# Side-chain edits in a minibinder against a DUF3791 protein

The target was a DUF3791 domain-containing protein from Bacillota; the sequence used may represent one domain of it. Its binding site was a largely helical surface on which nonpolar side chains lay among charged ones.

Target sequence: MSEQEELTFMQTRLIRLASEEWHMPVERVVELFRKADVFDYIETGYGIFHCEGDEAVLEDIAEFLERKGISVNA

Starting design, a 92-residue minibinder: NNEKLIKLFRNIVKLARKLLEEIKEKMKKKKGKDPEAAEEILALMEDFIEIEDFSMEVIKAIRKILGEDDEELEELIKEFKKIVEEFAKLTN

Structure prediction before any mutation:
């Protein structure tokens, strides 16, 4: 798969994983990622994130959201 | 801004189409003559199933957020449904 294809799949997996970990409907996660610029954050950090496990990347995203004043941890 | 959601959906559809066409091509060339070829085809089919599984709820969410009036979105939905239907025919 190309880098763009891997990024696309990573973004898709992270939405599903976030829904499960944060106990949010997928619709809410998608809207949150859109409004808080999480898709851009993932794309910009892809060089590092694709070397990590998805769960570790999700923790990075939660910290990014926390810096924006959004808490997702239960 | 809706552009990021449309971009994600567009890229999902492109990935699914690419995998489906790769599966079709390998099936046409190999016809199961070689155990390694059959293994490659099965691996690609597993990749497709995984992408479809992860994508289905995300795509539904994008449609719900963006609404039915977006012309590009409706074309992407039609194409994704077509891709899934074509894949189902390969596996039956």

All structures and outcomes below are model predictions, and none was checked by experiment. Initially, binder helix 1 ran past target Met1, Glu5, Thr8 and Phe39, while helix 2 covered target Phe9, Ile15, Arg16, Val26 and Val30. A script chose the edits, all in the binder. Each candidate was built on and compared with the reference, the best design up to that point, and its edits were dropped unless it became the new reference.

## Candidate 1

Asn2His + Lys7Ser + Phe54Pro was predicted to be deleterious. In helix 2, Phe54 had lain against target Phe9, Arg13 and Arg16, whereas proline reached only Thr12 and Arg16. The helix 1 edits removed marginal contacts. Proline cannot donate a backbone hydrogen bond, so a disturbed helix may have mattered more than the missing ring.

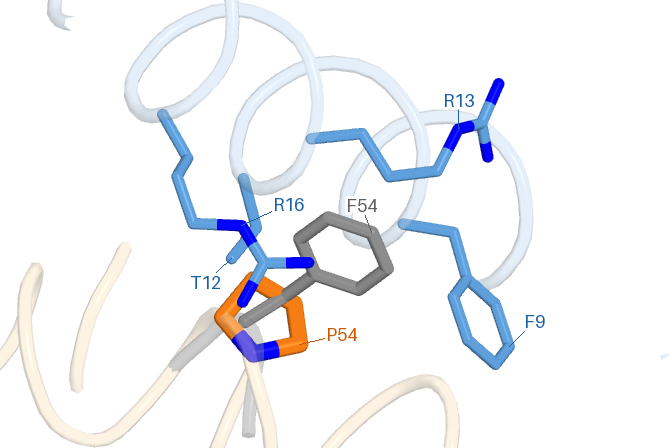
Phe54Pro beside target Phe9, Thr12, Arg13 and Arg16, with the old side chain gray, the new one orange and target residues blue. In every panel, a dashed line is a polar contact in that particular model; some don't hold up in repeat predictions, and the text doesn't count them.

## Candidate 2

With Asn11Thr + Lys18Arg, both in helix 1, predicted binding was much weaker. Thr11 kept the contact with target Thr8 and added Glu5. Arg18 preserved the salt bridge to target Glu5 but no longer packed against it, and binder Asp53 lost its backbone hydrogen bond to target Arg16. Conserving the charge was apparently insufficient, although either edit could have been responsible.

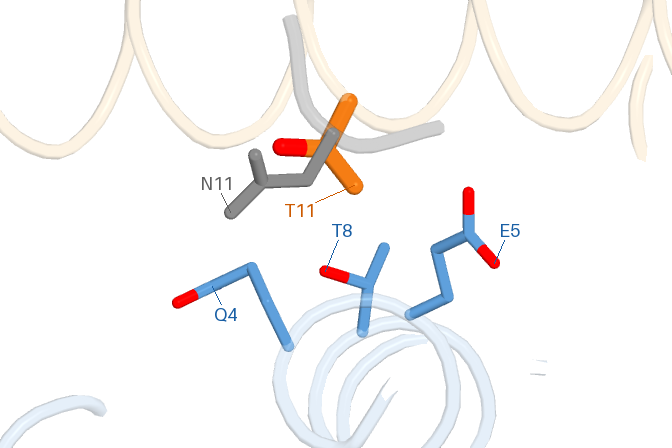
Asn11Thr with target Gln4, Glu5 and Thr8.

## Candidate 3

Lys18Phe + Ser55Asn + Glu57Gln was inferior by the score. Phe18 lay against target Met1 and Glu5 but, being uncharged, could not keep the salt bridge, a plausible cost. In helix 2, Gln57 retained target Val26 and Asn55 gave up a faint contact with target Thr12.

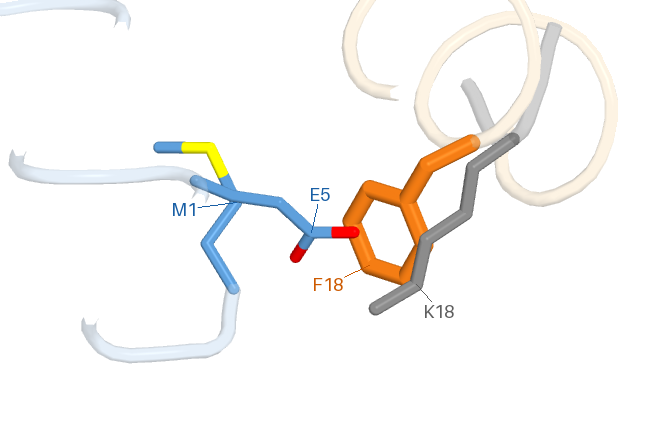
Lys18Phe with target Met1 and Glu5.

## Candidate 4

Asn1Tyr + Glu57Ile was expected to reduce affinity sharply. Residue 1 still grazed target Arg34, and residue 57 still met target Val26. Nearby, binder Phe54 lost target Phe9 and Arg13, and binder Asp53 lost its hydrogen bond to target Arg16. Helix 2 may have shifted, but the edited residues' own contacts did not explain the drop.

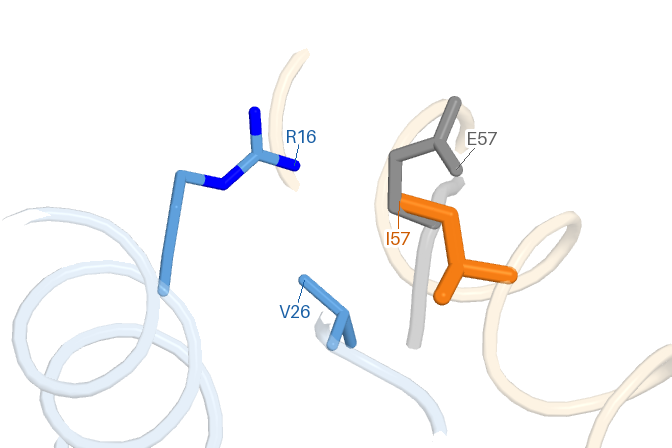
Glu57Ile with target Arg16 and Val26.

## Candidate 5

Asn1Ser + Leu19Val was predicted to be beneficial and became the reference. Ser1, like the asparagine, only brushed target Arg34, and neither side chain at position 19 in helix 1 touched the target consistently. The contacts offered no explanation for the gain.

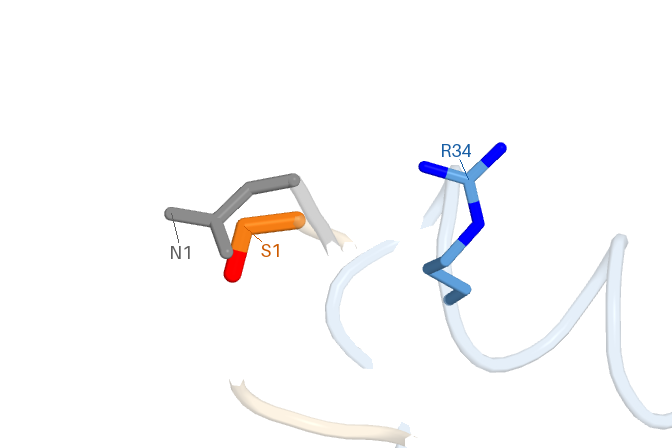
Asn1Ser with target Arg34.

## Candidate 6

Leu5Lys + Leu8Asp + Ile62Leu was predicted to be strongly deleterious, and the binder could not be placed reliably. In the reference, Leu5 had rested on target Val30, Arg34 and Phe39, and Leu8 on Phe39, while Ile62 scarcely reached Val30. Charged groups are costly to bury, so placing them against this largely nonpolar patch was the likeliest cause.

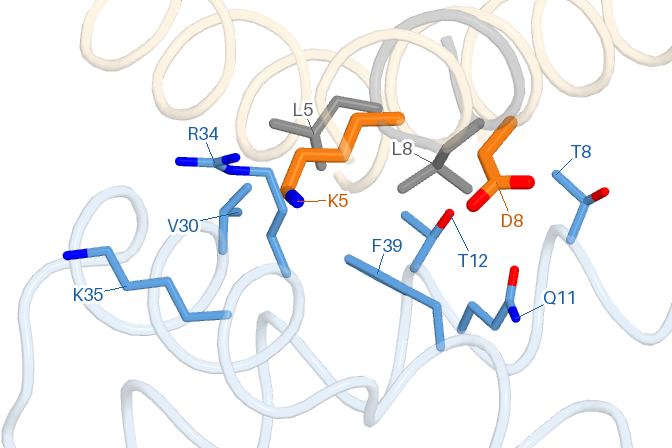
Leu8Asp and Leu5Lys, overlaid on the earlier design's pose, with target Thr8, Gln11, Thr12, Val30, Arg34 and Phe39.

## Candidate 7

Lys4Asp + Phe54His + Glu57Met left predicted binding essentially unchanged. Asp4 forfeited the salt bridge to target Asp40. His54 kept the phenylalanine's partners, target Phe9, Arg13 and Arg16, while Met57 moved from target Val26 to Arg16. Binder Asp53 exchanged its hydrogen bond to target Arg16 for a salt bridge. Either these changes were individually minor or they offset one another.

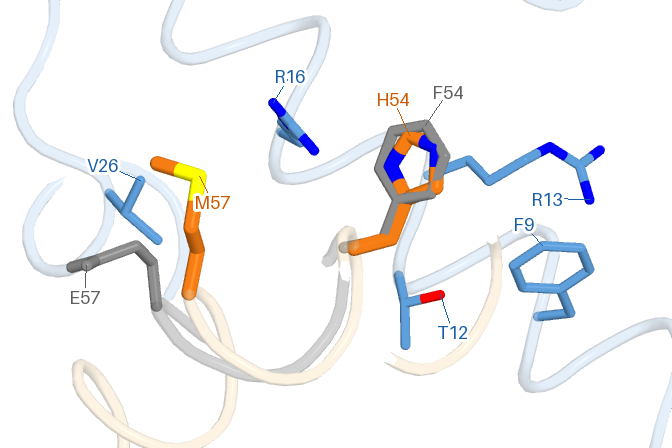
Phe54His and Glu57Met with target Phe9, Thr12, Arg13, Arg16 and Val26.

## Candidate 8

Predicted binding was greatly reduced by Leu15Phe + Lys18Gln + Glu57Ile, and no trustworthy complex emerged. Binder Leu15 had fitted against target Met1, Glu5 and Phe9, where a ring may have been too bulky. Gln18 also lacked the charge to pair with target Glu5, and Ile57 had appeared in the poorly ranked candidate 4, so the cause remained ambiguous.

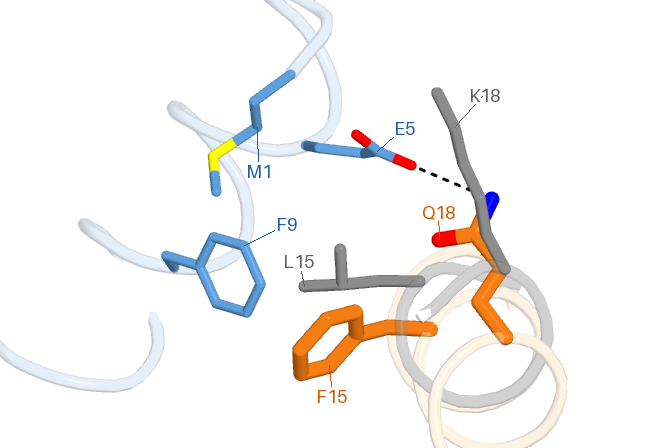
Leu15Phe and Lys18Gln with target Met1, Glu5 and Phe9.

## Candidate 9

Val58Gln + Ile65His was far inferior by the score and yielded no dependable binding geometry. In helix 2, Val58 had contacted target Ile15 and Arg16, and Ile65 had covered target Val30 and Glu31. Both edits replaced a branched hydrocarbon with a more polar group, probably a poor match for the target's isoleucine and valine.

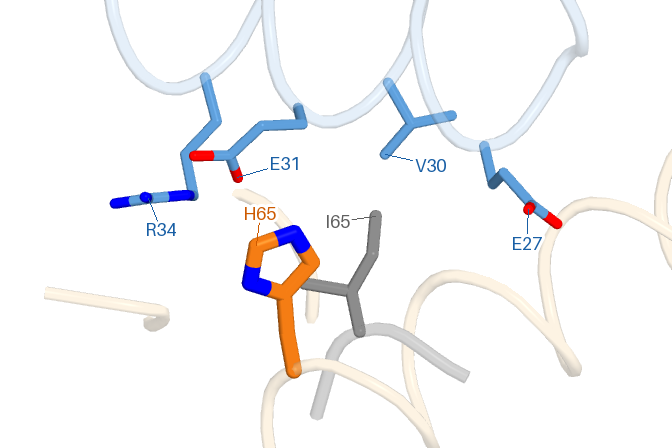
Ile65His with target Glu27, Val30, Glu31 and Arg34.

## Candidate 10

Ala61Trp + Ile65Lys was expected to reduce affinity substantially. Trp61 lay on target Glu27 and Val30 instead of Val26 and Glu27. Lys65 formed a salt bridge with target Glu31, but left Val30 and approached the like-charged Arg34. Binder Leu5 also lost target Val30 and Phe39. Crowding by the indole and charge repulsion may both have outweighed the new ion pair.

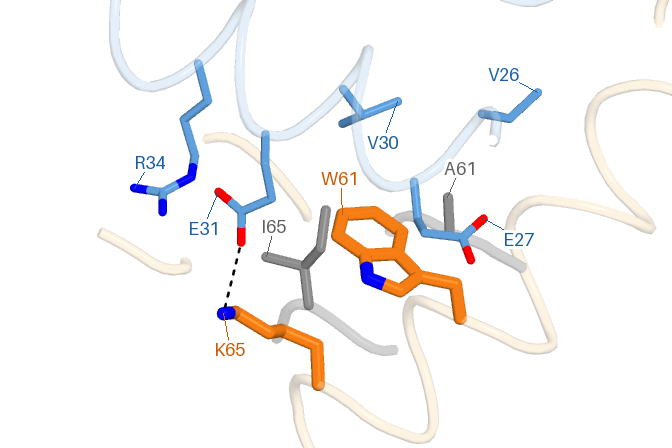
Ala61Trp and Ile65Lys with target Val26, Glu27, Val30, Glu31 and Arg34.

## Candidate 11

For Lys4Gln + Lys64Pro + Ile65Thr, predicted binding was much weaker. The salt bridges from binder positions 4 and 64 to target Asp40 and Glu27 disappeared, though binder Lys7 gained one to target Glu43. Gln4 touched target Phe39, and Thr65 met target Arg34 in place of Val30 and Glu31. Since candidate 7 had tolerated losing Lys4, the helix-breaking proline and the loss of Ile65 were the stronger suspects.

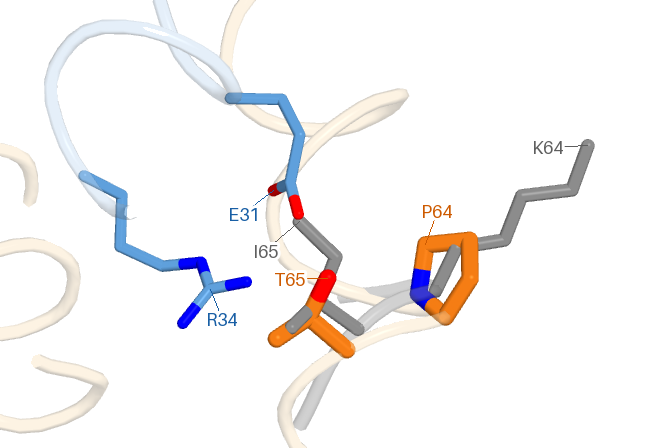
Ile65Thr and Lys64Pro, with the old binder overlaid on the new pose, beside target Glu31 and Arg34.

## Candidate 12

Ile51Phe + Phe54Asn + Val58Ile improved predicted binding and was adopted as the reference. Along helix 2, Phe51 kept target Phe9 and added Thr12. Asn54 released target Phe9 and Arg13, touched Thr12 and hydrogen-bonded to Arg16. Ile58 held target Ile15 and exchanged Arg16 for Thr12, which binder Ile12 now also reached. Closer packing around that threonine, with a polar partner for the arginine, may have produced the gain, but no edit was tested alone.

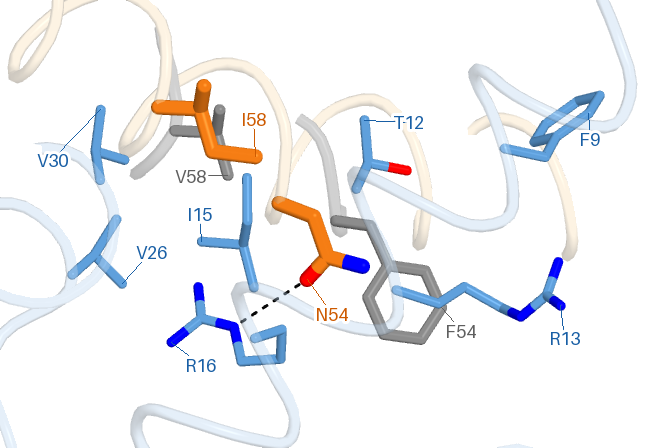
Phe54Asn and Val58Ile with target Phe9, Thr12, Arg13, Ile15, Arg16, Val26 and Val30.

## Candidate 13

Ile12Val + Lys18Tyr was predicted to be deleterious. The shorter Val12 only skimmed target Thr12, on which the isoleucine had packed. Tyr18, like the earlier phenylalanine, contacted target Met1 and Glu5 without a salt bridge. Looser packing and the missing ion pair could each have contributed.

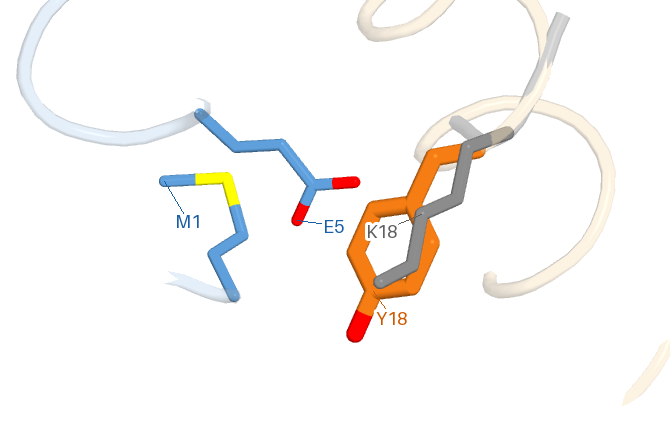
Lys18Tyr with target Met1 and Glu5.

## Candidate 14

Lys4Leu + Leu8Phe + Glu39Ala was predicted to be neutral. Phe8 kept target Phe39 and extended to Gln11, Thr12 and Ile15. Leu4 traded the salt bridge with target Asp40 for contact with Phe39, and binder position 39 in helix 2 stayed clear of the target. Broader packing brought no net gain, perhaps because the lost ion pair offset it.

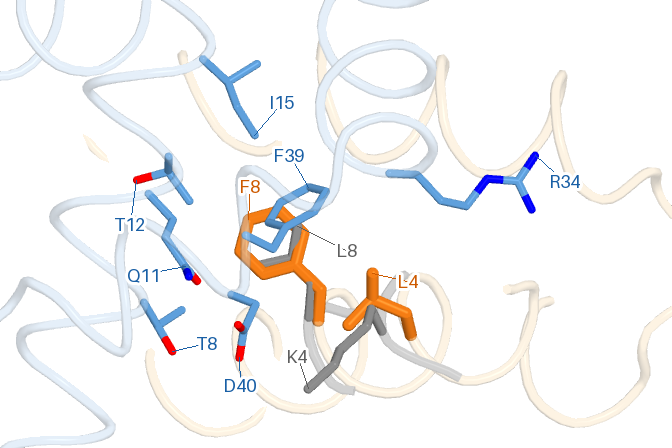
Leu8Phe and Lys4Leu with target Thr8, Gln11, Thr12, Ile15, Arg34, Phe39 and Asp40.

## Candidate 15

Leu15Pro + Phe51Tyr + Ile62Val was expected to reduce affinity markedly. Pro15 kept target Glu5 and Thr8 but lost Phe9, Tyr51 added target Thr8, and Val62 lost a slight contact with target Val30. Binder Leu5 separated from target Val30 and Phe39, and binder Lys4 switched from target Asp40 to Asp37. Proline may have distorted helix 1, although a cost from the tyrosine hydroxyl could not be excluded.

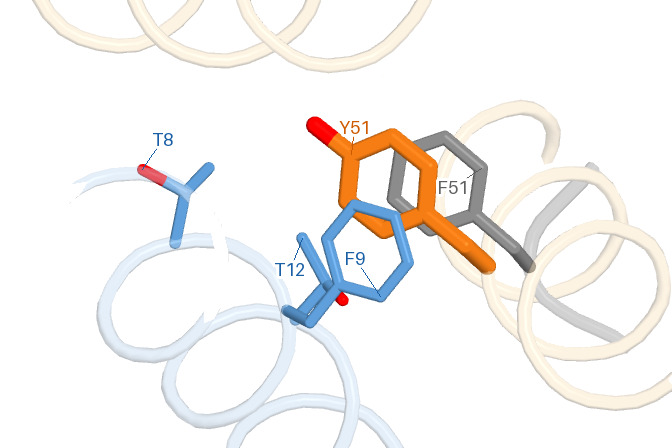
Phe51Tyr with target Thr8, Phe9 and Thr12.

## Candidate 16

Asn11His + Ala61Met was far inferior by the score. His11 kept target Thr8 and added Gln4, while Met61 had the same partners as the alanine, target Glu27 and Val30. However, binder Leu5 and Ile65 both lost target Val30, and Ile65 lost Glu31 too. As with tryptophan, a larger residue 61 may have held its neighbors off the target.

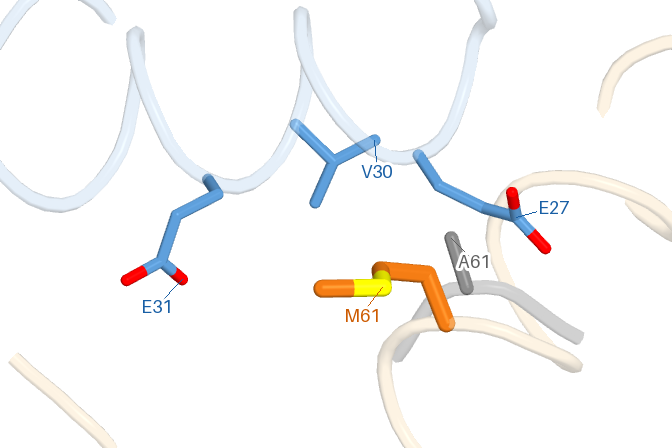
Ala61Met with target Glu27, Val30 and Glu31.

## Candidate 17

After Lys7Arg + Ala38Glu + Ile49Val, predicted binding was about the same. Neither position 7 in helix 1 nor positions 38 and 49 in helix 2 engaged the target steadily before or after, consistent with the neutral result.

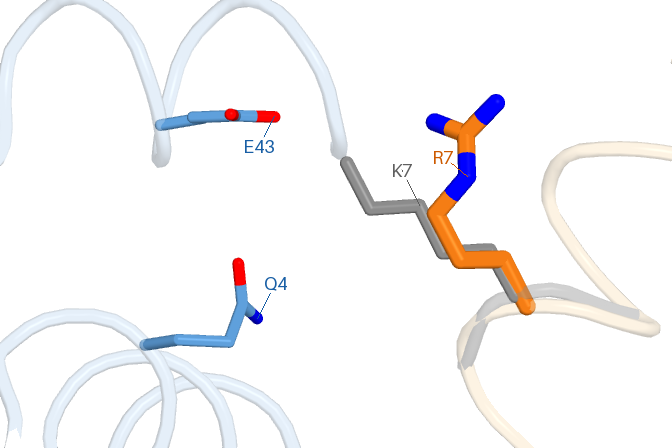
Lys7Arg with target Gln4 and Glu43.

## Candidate 18

Leu8Phe + Leu15Ala + Glu39Ala was expected to enhance affinity and became the reference. Phe8 spanned target Gln11, Ile15 and Phe39, and Ala15 retained target Glu5, Thr8 and Phe9 despite its size. Binder Ala39 made no steady contact. Binder Val19 now reached target Met1 and Glu5, and binder Lys4 gained a salt bridge to target Asp37, suggesting that helix 1 had settled closer. The neutral candidate 14 shared Leu8Phe and Glu39Ala, so the difference lay in adding Leu15Ala, keeping Lys4, or both.

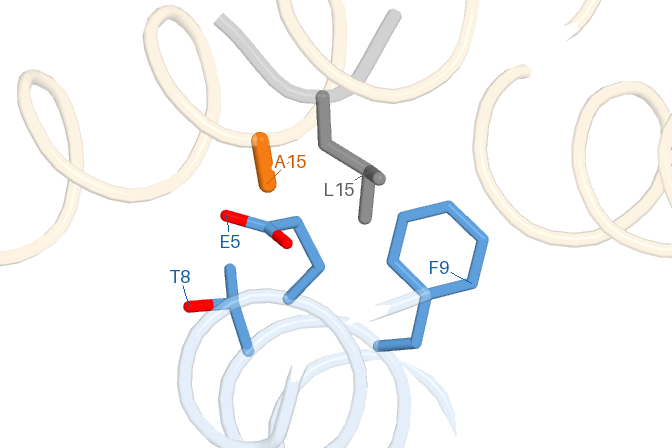
Leu15Ala with target Glu5, Thr8 and Phe9.

## Final design and preferences of the target

Candidate 18 was the best design overall, with a confidently modeled interface and much stronger predicted binding than the start. It carried Asn1Ser + Leu8Phe + Leu15Ala + Leu19Val + Glu39Ala + Ile51Phe + Phe54Asn + Val58Ile.

Final sequence: SNEKLIKFFRNIVKAARKVLEEIKEKMKKKKGKDPEAAAEILALMEDFIEFEDNSMEIIKAIRKILGEDDEELEELIKEFKKIVEEFAKLTN

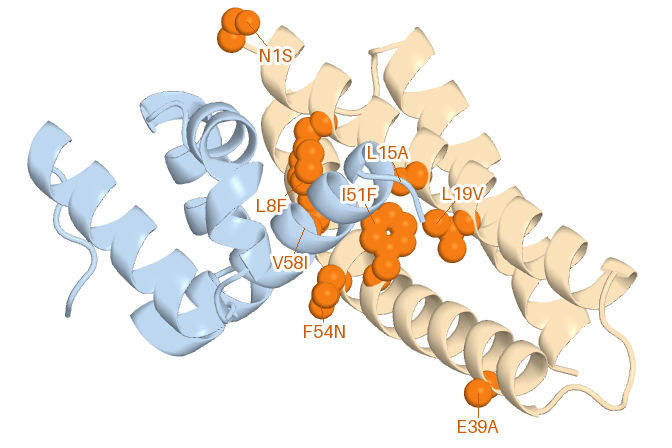
The final complex, with the target pale blue, the binder pale orange and side chains that differ from the start as orange spheres.

Because edits always came in groups, the preferences at single positions are inferences. The predictions favored nonpolar binder residues along both helices: Leu5 and Leu8 or Phe8 on target Phe39, Phe51 on target Phe9, Ile12 and Ile58 around target Thr12 and Ile15, and Ile65 on target Val30. Small side chains suited the close approaches, with binder Ala61 against target Glu27 and Val30, and binder Ala15 against target Glu5, Thr8 and Phe9. Binder position 54 did not need a ring and accepted asparagine beside target Arg16.

At the edges, the predictions favored keeping binder Lys18 opposite target Glu5 and binder Lys64 opposite target Glu27. Binder Lys4 paired with target Asp37 and Asp40 but appeared more replaceable. The predictions disfavored candidates that put proline within the helices, charge at binder positions 5 and 8, polar groups at 58 and 65, or extra bulk at 15 and 61, as well as those that replaced Asn11 or put isoleucine at 57.